# Redesigning a nanobody against sporulation initiation phosphotransferase F

The surface this nanobody covered on bacterial sporulation initiation phosphotransferase F spanned a short strand and the helices and loops around it. It offered exposed backbone for hydrogen bonds, several leucine and tyrosine side chains, and charges of both signs.

The target sequence: MGNERKKILVVDDEVLIGITLRIVLSSEGAVEYAANGKEALEKIAGATYDVFIVDMNMPIMNGMEFYKEAVKTFSGIKERIIFFTGTCEESCLSFFREHKLRYLAKPSEPEYLKDSVREILEQNQTLIVNS

The starting nanobody: QVQLQESGGGLVQAGGSLRLSCAVSGSFRRIQNMGWYRQAPGKQREFVASININGNANYRDSVKGRFTISRDNAKNTVYLQMNSLKPEDTAVYYCNALAYGPNVSAGIDDYWGQGTQVTVSS

The two are predicted to dock like this:
């Protein structure tokens, strides 16, 4: 356990969200950024992440499309993802309901976001030991 | 255990009004979204209105301007004010909550009330 720092991937097309969440979540882990779902898929192919914070509405590949692709190759994504999105129509709510996914409405109190990240980290304590 | 208690249903004449209430009790941490769904006999359950923790509301097109959803976060209660009711609004109305339960390892879950009948006579 020691000094291993957890890795958080923020997937959002608004750069200011990435900058803000890096500041807000700095105490929880190292924050990396992807501007859309396609960039996020490329990053998870090359690295392991402990938490994903994903917007629903993004160009190129949206949050729902990202999740549907990611579950095919990264089996732990469901337990590590938090959707962080603004107004959410019924199709969006139905998606969260059907898959039992974590969701926070934008804007959110920073502490709710931190709590959700901590819950994922506690729930999914890494059993992978670097050898 | 999370429980949803609906009230306010009944029989009303077309053009009339009803106010539905739904209170959430039991063991939960945060309620991200609350809403109302309805089901007429022989039809699928359909979305009516929802409101998130920040107060942002969404409505089914056919009820916009007639129905108003609101929530009291301190009381964990959602309301549906239904005005200008039409016979096609006749259905069982179900309260829904998307909430984090007491179990830290679980994602968001949905919880449903038992439903309250709304009948609009012509």
């Amino acid at each position: 356990m020691g000094n291993e720092r957890k890795k958080i991937l923020v997937v959002d097309d608004e750069v200011l969200i990435g900058i803000t969440l890096r500041i807000v979540l700095s105490s929880e882990g190292a924050v990396e950024y992807a501007a859309n779902g396609k960039e996020a898929l490329e990053k998870i192919a090359g690295a392991t992440y402990d938490v994903f914070i994903v917007d629903m509405n993004m160009p190129i590949m949206n949050g729902m499309e990202f999740y549907k692709e990611a579950v095919k190759t990264f089996s732990g994504i469901k337990e590590r993802i938090i959707f962080f999105t603004g107004t959410c129509e019924e199709s969006c709510l139905s998606f969260f309901r059907e898959h039992k996914l974590r969701y926070l409405a934008k804007p959110s109190e920073p502490e709710y976001l931190k709590d959700s990240v901590r819950e994922i980290l506690e729930q999914n304590q890494t059993l992978i030991v670097n050898s | 255990q999370v429980q949803l208690q609906e009230s306010g249903g009944g029989l009303v004449q077309a053009g009339g009004s009803l106010r539905l209430s739904c209170a959430v009790s039991g063991s939960f941490r945060r309620i991200q979204n609350m809403g109302w769904y309805r089901q007429a006999p022989g039809k699928q359950r359909e979305f009516v209105a929802s409101i998130n923790i920040n107060g942002n509301a969404n409505y089914r097109d056919s009820v916009k301007g007639r129905f108003t959803i609101s929530r009291d976060n301190a009381k964990n209660t959602v309301y549906l004010q239904m005005n200008s009711l039409k016979p096609e609004d006749t259905a069982v109305y179900y309260c829904n909550a998307l909430a984090y339960g007491p179990n830290v390892s679980a994602g968001i879950d949905d919880y449903w009330g038992q439903g309250t009948q709304v009948t609009v006579s012509s």

Every structure and binding effect described here was predicted by computation, not measured. Residues are numbered sequentially along each chain, without an antibody numbering scheme.

At the start, the binder's first binding loop, CDR1, lay against the strand and neighboring helices. CDR2 reached the backbone of the target's loops, while CDR3 and the framework surrounded target Arg97. Each mutant was made from the best design so far, called the reference, and compared with it.

## N33M and N52W

Here's the takeaway for N33M with N52W: predicted binding deteriorated. Asn33 in CDR1 had rested against target Leu93, and Asn52 in CDR2 against target Ala105. The mutant could not be placed reliably on the target. The larger side chains may have crowded the interface, but neither could be blamed individually, and both were dropped.

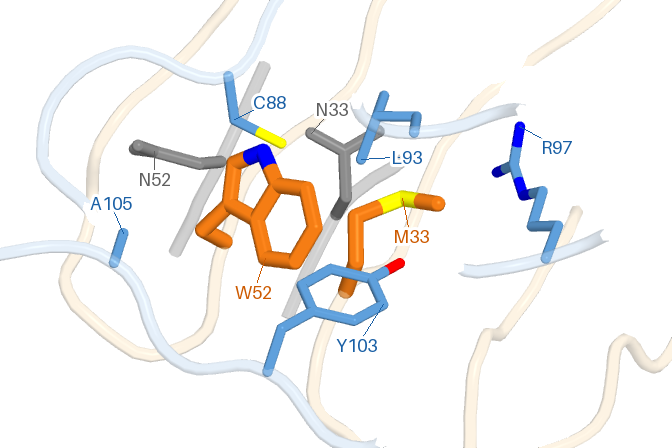
N33M and N52W near target Cys88, Leu93, Arg97, Tyr103 and Ala105, with old side chains in gray, new ones in orange and target residues in blue. Throughout, dashed lines are the polar contacts of just the one model drawn; the text counts only contacts that most of the models share.

## N52D

With N52D, the binder's predicted affinity for the target rose. Aspartate kept roughly the shape of asparagine and still sat against target Ala105. Its negative charge may have suited a region that included target Lys106, although no new contact explained the gain. This mutant became the reference.

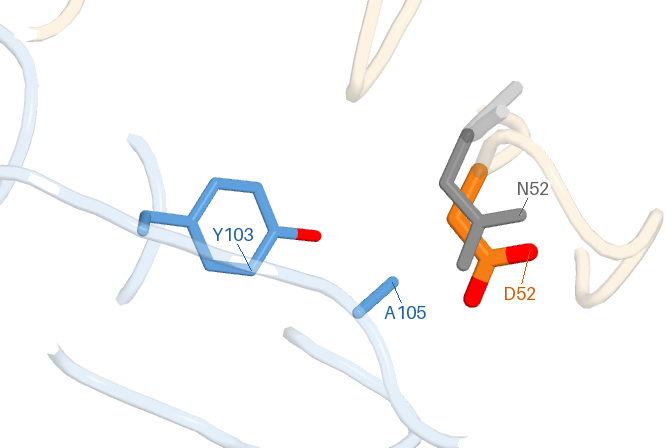
N52D beside target Tyr103 and Ala105.

## D52S and D110N

When D52S and D110N were introduced, modelled binding weakened sharply. Binder Asp52 had touched target Ala105, while Asp110 in CDR3 had formed a salt bridge with target Arg97. Both substitutions removed a negative charge, and no dependable complex emerged to show which mattered more. Neither was kept.

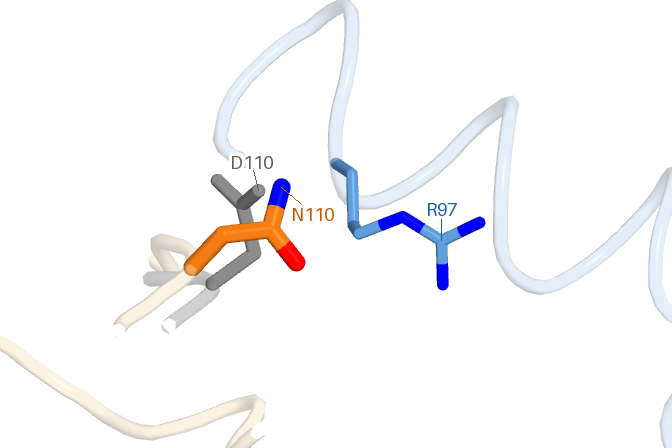
D110N, from the double mutant, beside target Arg97.

## D110N

The mutant carrying only D110N was predicted to bind far more weakly than the reference. Asn110 still lay against target Arg97, but the neutral amide could not form the salt bridge. With shape nearly unchanged, charge was the likely cause, and this loss could have been enough to explain the preceding result. Asp110 stayed.

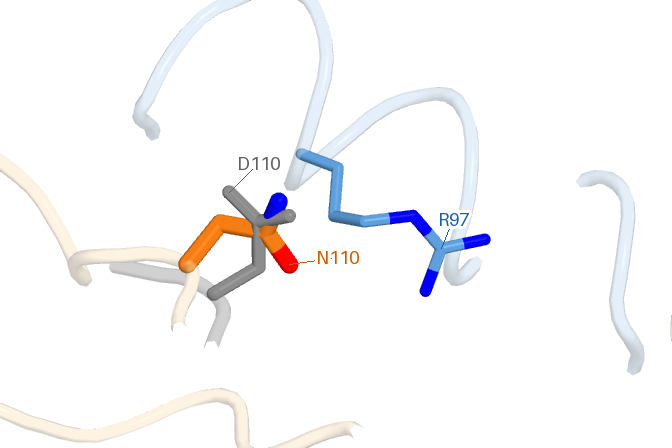
D110N alone beside target Arg97.

## N54D

For the N54D mutant, computed affinity declined steeply. Asn54 in CDR2 had hydrogen-bonded to the backbone of target Lys106 and Pro107 and leaned on the proline. Asparagine can donate hydrogen bonds to backbone carbonyls, whereas charged aspartate cannot. That offered a plausible reason, though the mutant's position was too uncertain to confirm it. The reference was unchanged.

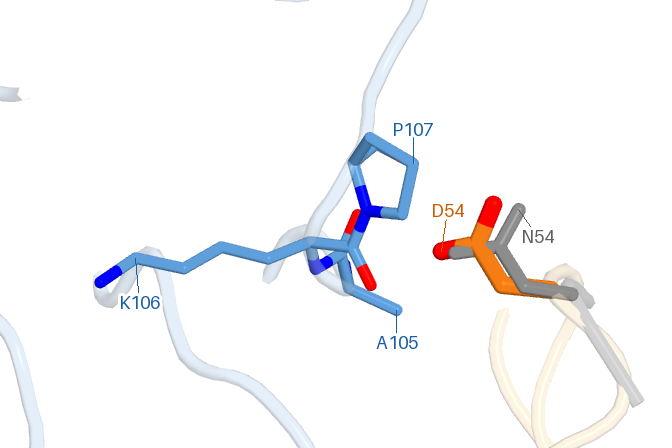
N54D laid onto the earlier design's pose, near target Ala105, Lys106 and Pro107.

## N54Q

The takeaway for N54Q was that predicted binding deteriorated. The longer amide bonded to the backbone of target Ala105 and Pro107 and touched Ser108 and Tyr112. Elsewhere, binder Gln32 lost its contacts with target Leu104 and Ala105. New interactions, including a salt bridge from binder Arg30 to target Glu119, apparently did not compensate for the rearrangement. Asn54 stayed, its length seeming to matter as well as its amide.

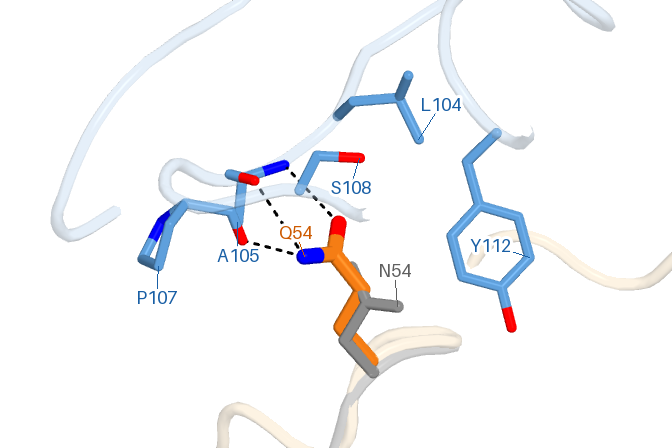
N54Q with the old binder laid onto the new pose, near target Leu104, Ala105, Pro107, Ser108 and Tyr112.

## R30H and D52Q

With R30H and D52Q, predicted affinity stayed about where it was. His30 in CDR1 met target Tyr112, as arginine had. Gln52 traded contact with target Ala105 for hydrogen bonds to Tyr103 and the backbone of Gly86 and Cys88, while binder Asn54 lost its bond to target Pro107. Gains and losses may have cancelled, and the pair was not carried forward.

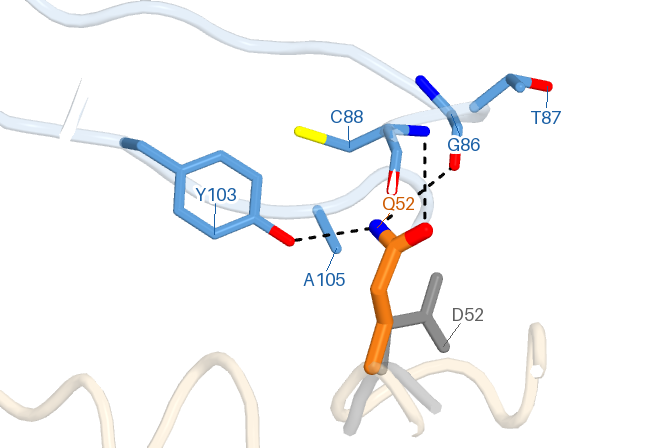
D52Q among target Gly86, Thr87, Cys88, Tyr103 and Ala105.

## R30L and N58A

When R30L and N58A were introduced, computed binding stayed about the same. Leucine also preserved the contact with target Tyr112. In CDR2, Ala58 gave up asparagine's hydrogen bond to the backbone of target Cys88, suggesting that this bond was dispensable, at least in this pairing. The reference stood.

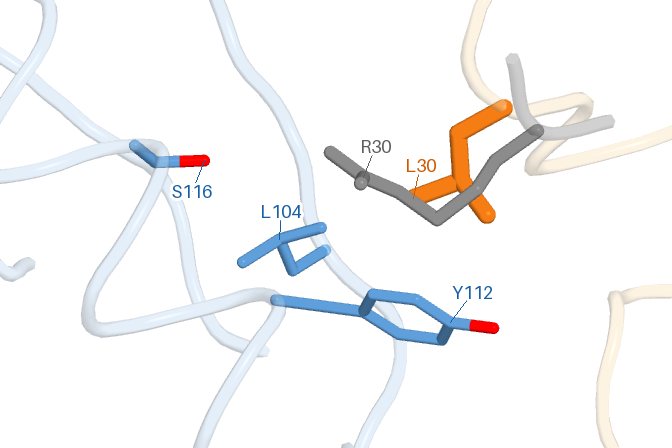
R30L near target Leu104, Tyr112 and Ser116.

## Y100M

The Y100M mutant was predicted to bind more strongly than the reference. In CDR3, Tyr100 had hydrogen-bonded to the backbone of target Tyr103; methionine instead settled against target Arg102. A flexible, nonpolar chain may have fitted arginine's hydrocarbon stem better than a rigid ring. Other contacts appeared too, including a salt bridge from binder Arg30 to target Glu109. Met100 joined Asp52 in the reference.

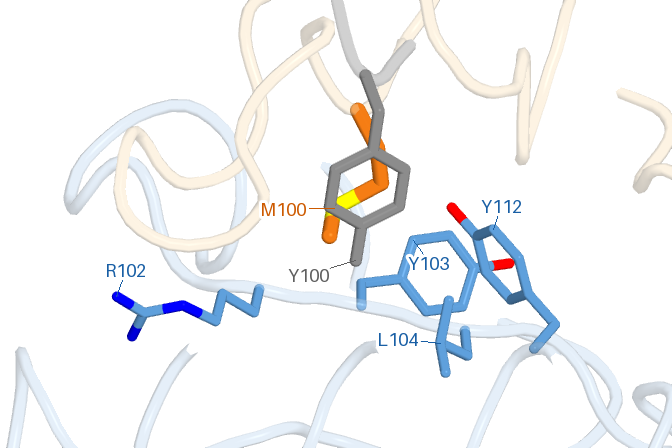
Y100M near target Arg102, Tyr103, Leu104 and Tyr112.

## N56G and A57Y

For the mutant with N56G and A57Y, predicted affinity improved. In CDR2, Asn56 had only grazed target Thr87 and Lys106, and Ala57 had no lasting contact. Both new residues merely brushed Thr87, so the contacts did not explain the gain. Glycine might have eased a turn in the loop, but neither substitution was tested alone. Both were carried forward.

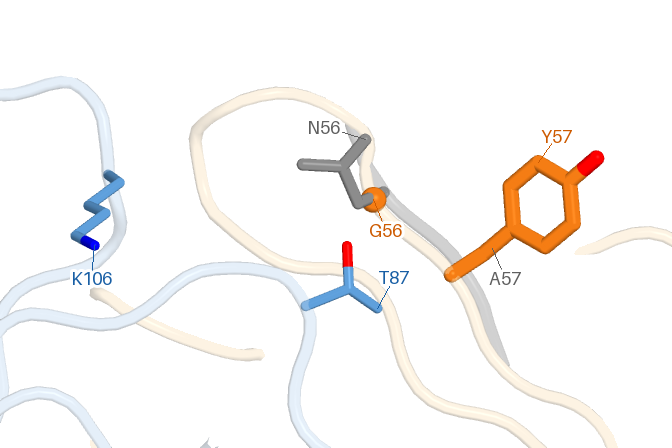
N56G and A57Y near target Thr87 and Lys106.

## G56A

Here's the takeaway for G56A: modelled binding held steady. Alanine, like glycine, scarcely reached target Thr87. The loop tolerated the added methyl group, which argued against a strict need for glycine's flexibility. The reference retained Gly56.

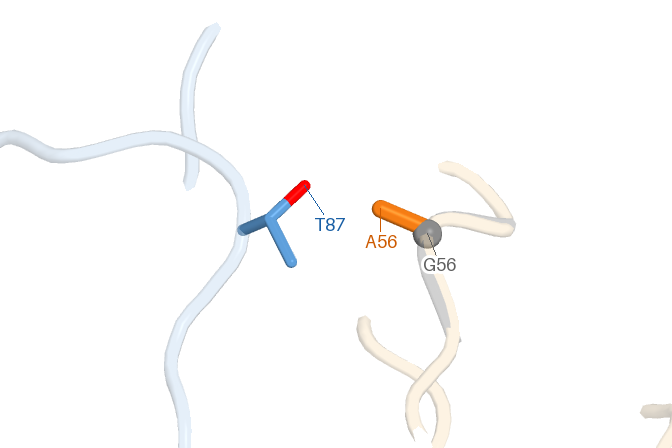
G56A beside target Thr87.

## Q32R and L98I

With Q32R and L98I, predicted affinity fell sharply. In CDR3, Ile98 preserved leucine's contacts with target Leu93 and Arg97. In CDR1, Arg32 still lay on target Tyr103 and Leu104 but lacked glutamine's hydrogen bond to the Ala105 backbone.

Nearby charges also changed partners. Binder Arg30 left target Glu109, replaced binder Arg29 at target Glu119, and came close to the positive charge of target Arg102. This hinted at a disturbed CDR1, though L98I could not be cleared. Both substitutions were discarded.

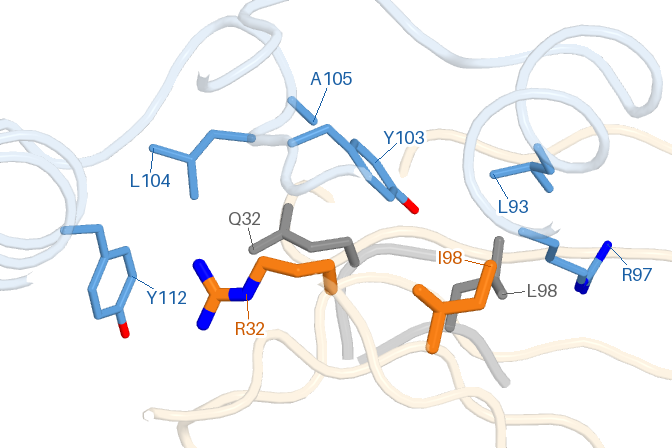
Q32R and L98I near target Leu93, Arg97, Tyr103, Leu104, Ala105 and Tyr112.

## N33F

When N33F was introduced, computed binding weakened greatly. Binder Asn33 had sat against target Leu93, seemingly a good partner for phenylalanine, yet the mutant gave no trustworthy bound arrangement. The ring may have been too bulky, a reading consistent with the earlier mutant containing N33M. Asn33 remained.

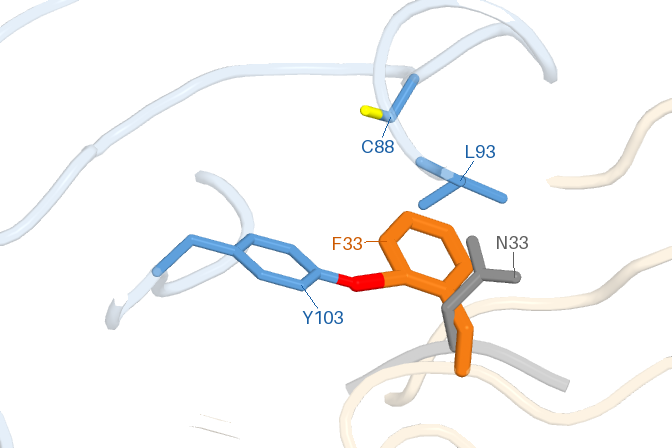
N33F near target Cys88, Leu93 and Tyr103.

## Q32L

The Q32L mutant was expected to bind far more weakly than the reference. Leucine kept contact with target Tyr103 but lost Leu104 and could not hydrogen-bond to the Ala105 backbone. Binder Met100 also came away from target Arg102. Both replacements for Gln32 lacked that backbone bond, suggesting that the amide helped anchor the binder to the strand. Gln32 was retained.

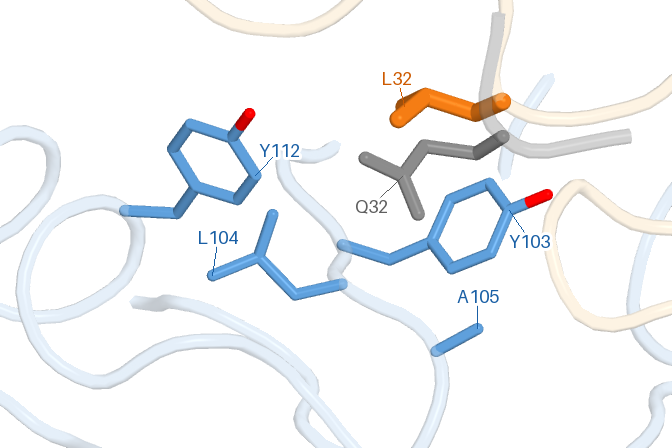
Q32L near target Tyr103, Leu104, Ala105 and Tyr112.

## V104D and G107D

For the mutant with V104D and G107D, modelled affinity declined. Val104 in CDR3 had nestled among target Arg102, Glu119 and Ile120, its backbone bonding to Arg102. Aspartate there only skimmed target Gln123, perhaps repelled by Glu119. Binder Gly107 had made only glancing contacts, whereas Asp107 formed a salt bridge with target Lys78 and touched Lys100. Those gains apparently did not repay the lost interactions, and the pair was dropped.

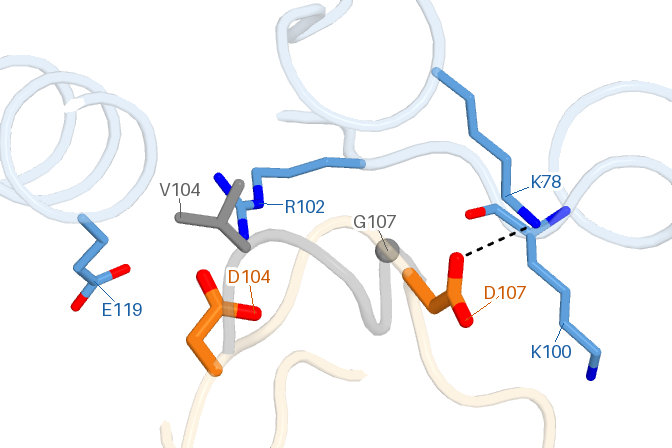
V104D and G107D with the old binder laid onto the new pose, near target Lys78, Lys100, Arg102 and Glu119.

## P102R and V104P

The takeaway for P102R with V104P was that predicted binding improved. In CDR3, Pro102 had hardly reached target Glu119, and its replacement found no stable partner. Binder Pro104 rested on target Glu119 and Gln123, giving up valine's backbone bond to target Arg102, while framework Tyr37 gained packing against target Arg97. Moving the proline may have favored a better loop shape, but the two effects could not be separated. This mutant became the reference.

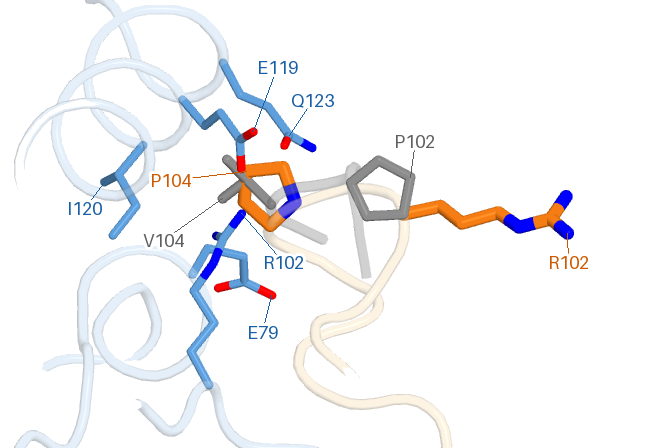
P102R and V104P near target Glu79, Arg102, Glu119, Ile120 and Gln123.

## A106E

With A106E, computed affinity stayed about where it was. Ala106 in CDR3 had lain at the edge of contact with target Lys100. Glutamate approached Lys78 and Lys100 only loosely and formed no salt bridge, probably remaining largely in water. It was not kept.

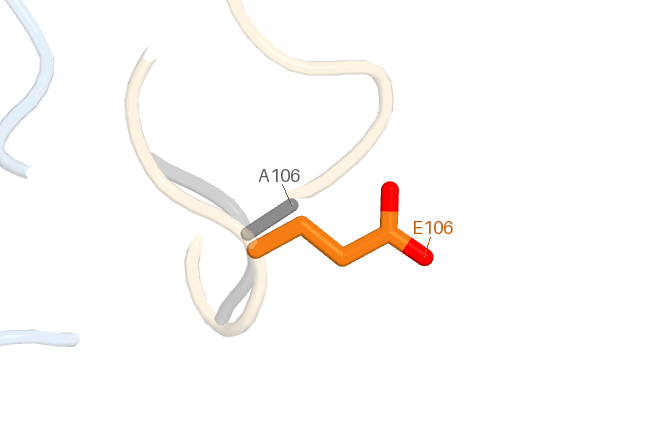
A106E, with no target residue close enough to be drawn.

## The final design

The best design overall was the reference established by P102R and V104P, which also carried N52D, N56G, A57Y and Y100M. It was predicted to bind far better than the starting nanobody, with a confidently modelled interface.

Its sequence: QVQLQESGGGLVQAGGSLRLSCAVSGSFRRIQNMGWYRQAPGKQREFVASIDINGGYNYRDSVKGRFTISRDNAKNTVYLQMNSLKPEDTAVYYCNALAMGRNPSAGIDDYWGQGTQVTVSS

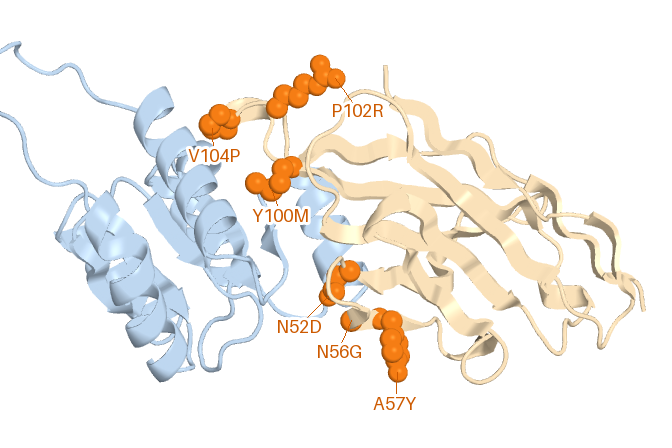
The final complex, with the target in pale blue, the binder in pale orange and side chains that differ from the start as orange spheres.

## What this target wants from a binder

The predictions favored well-placed polar anchors: a negative charge at binder position 110 against target Arg97, Gln32 bonding to the backbone of target Ala105, and Asn54 bonding to the backbone of target Lys106 and Pro107. Binder Tyr37, Asn96 and Leu98 also surrounded Arg97, though their contributions were not isolated.

Around those anchors, the predictions favored a compact Asn33 against target Leu93, Asp52 beside target Ala105, and a flexible, nonpolar Met100 along target Arg102 to Leu104. The binder pairs Gly56 with Tyr57 and Arg102 with Pro104 were favored as combinations. Binder positions 30, 58 and 106 appeared more tolerant.

The predictions argued against neutralizing Asp110, replacing Gln32 or Asn54, adding bulk at position 33, or placing aspartates at 104 and 107 together. A new hydrogen bond or salt bridge did not by itself ensure stronger predicted binding, especially when existing contacts were lost along the way.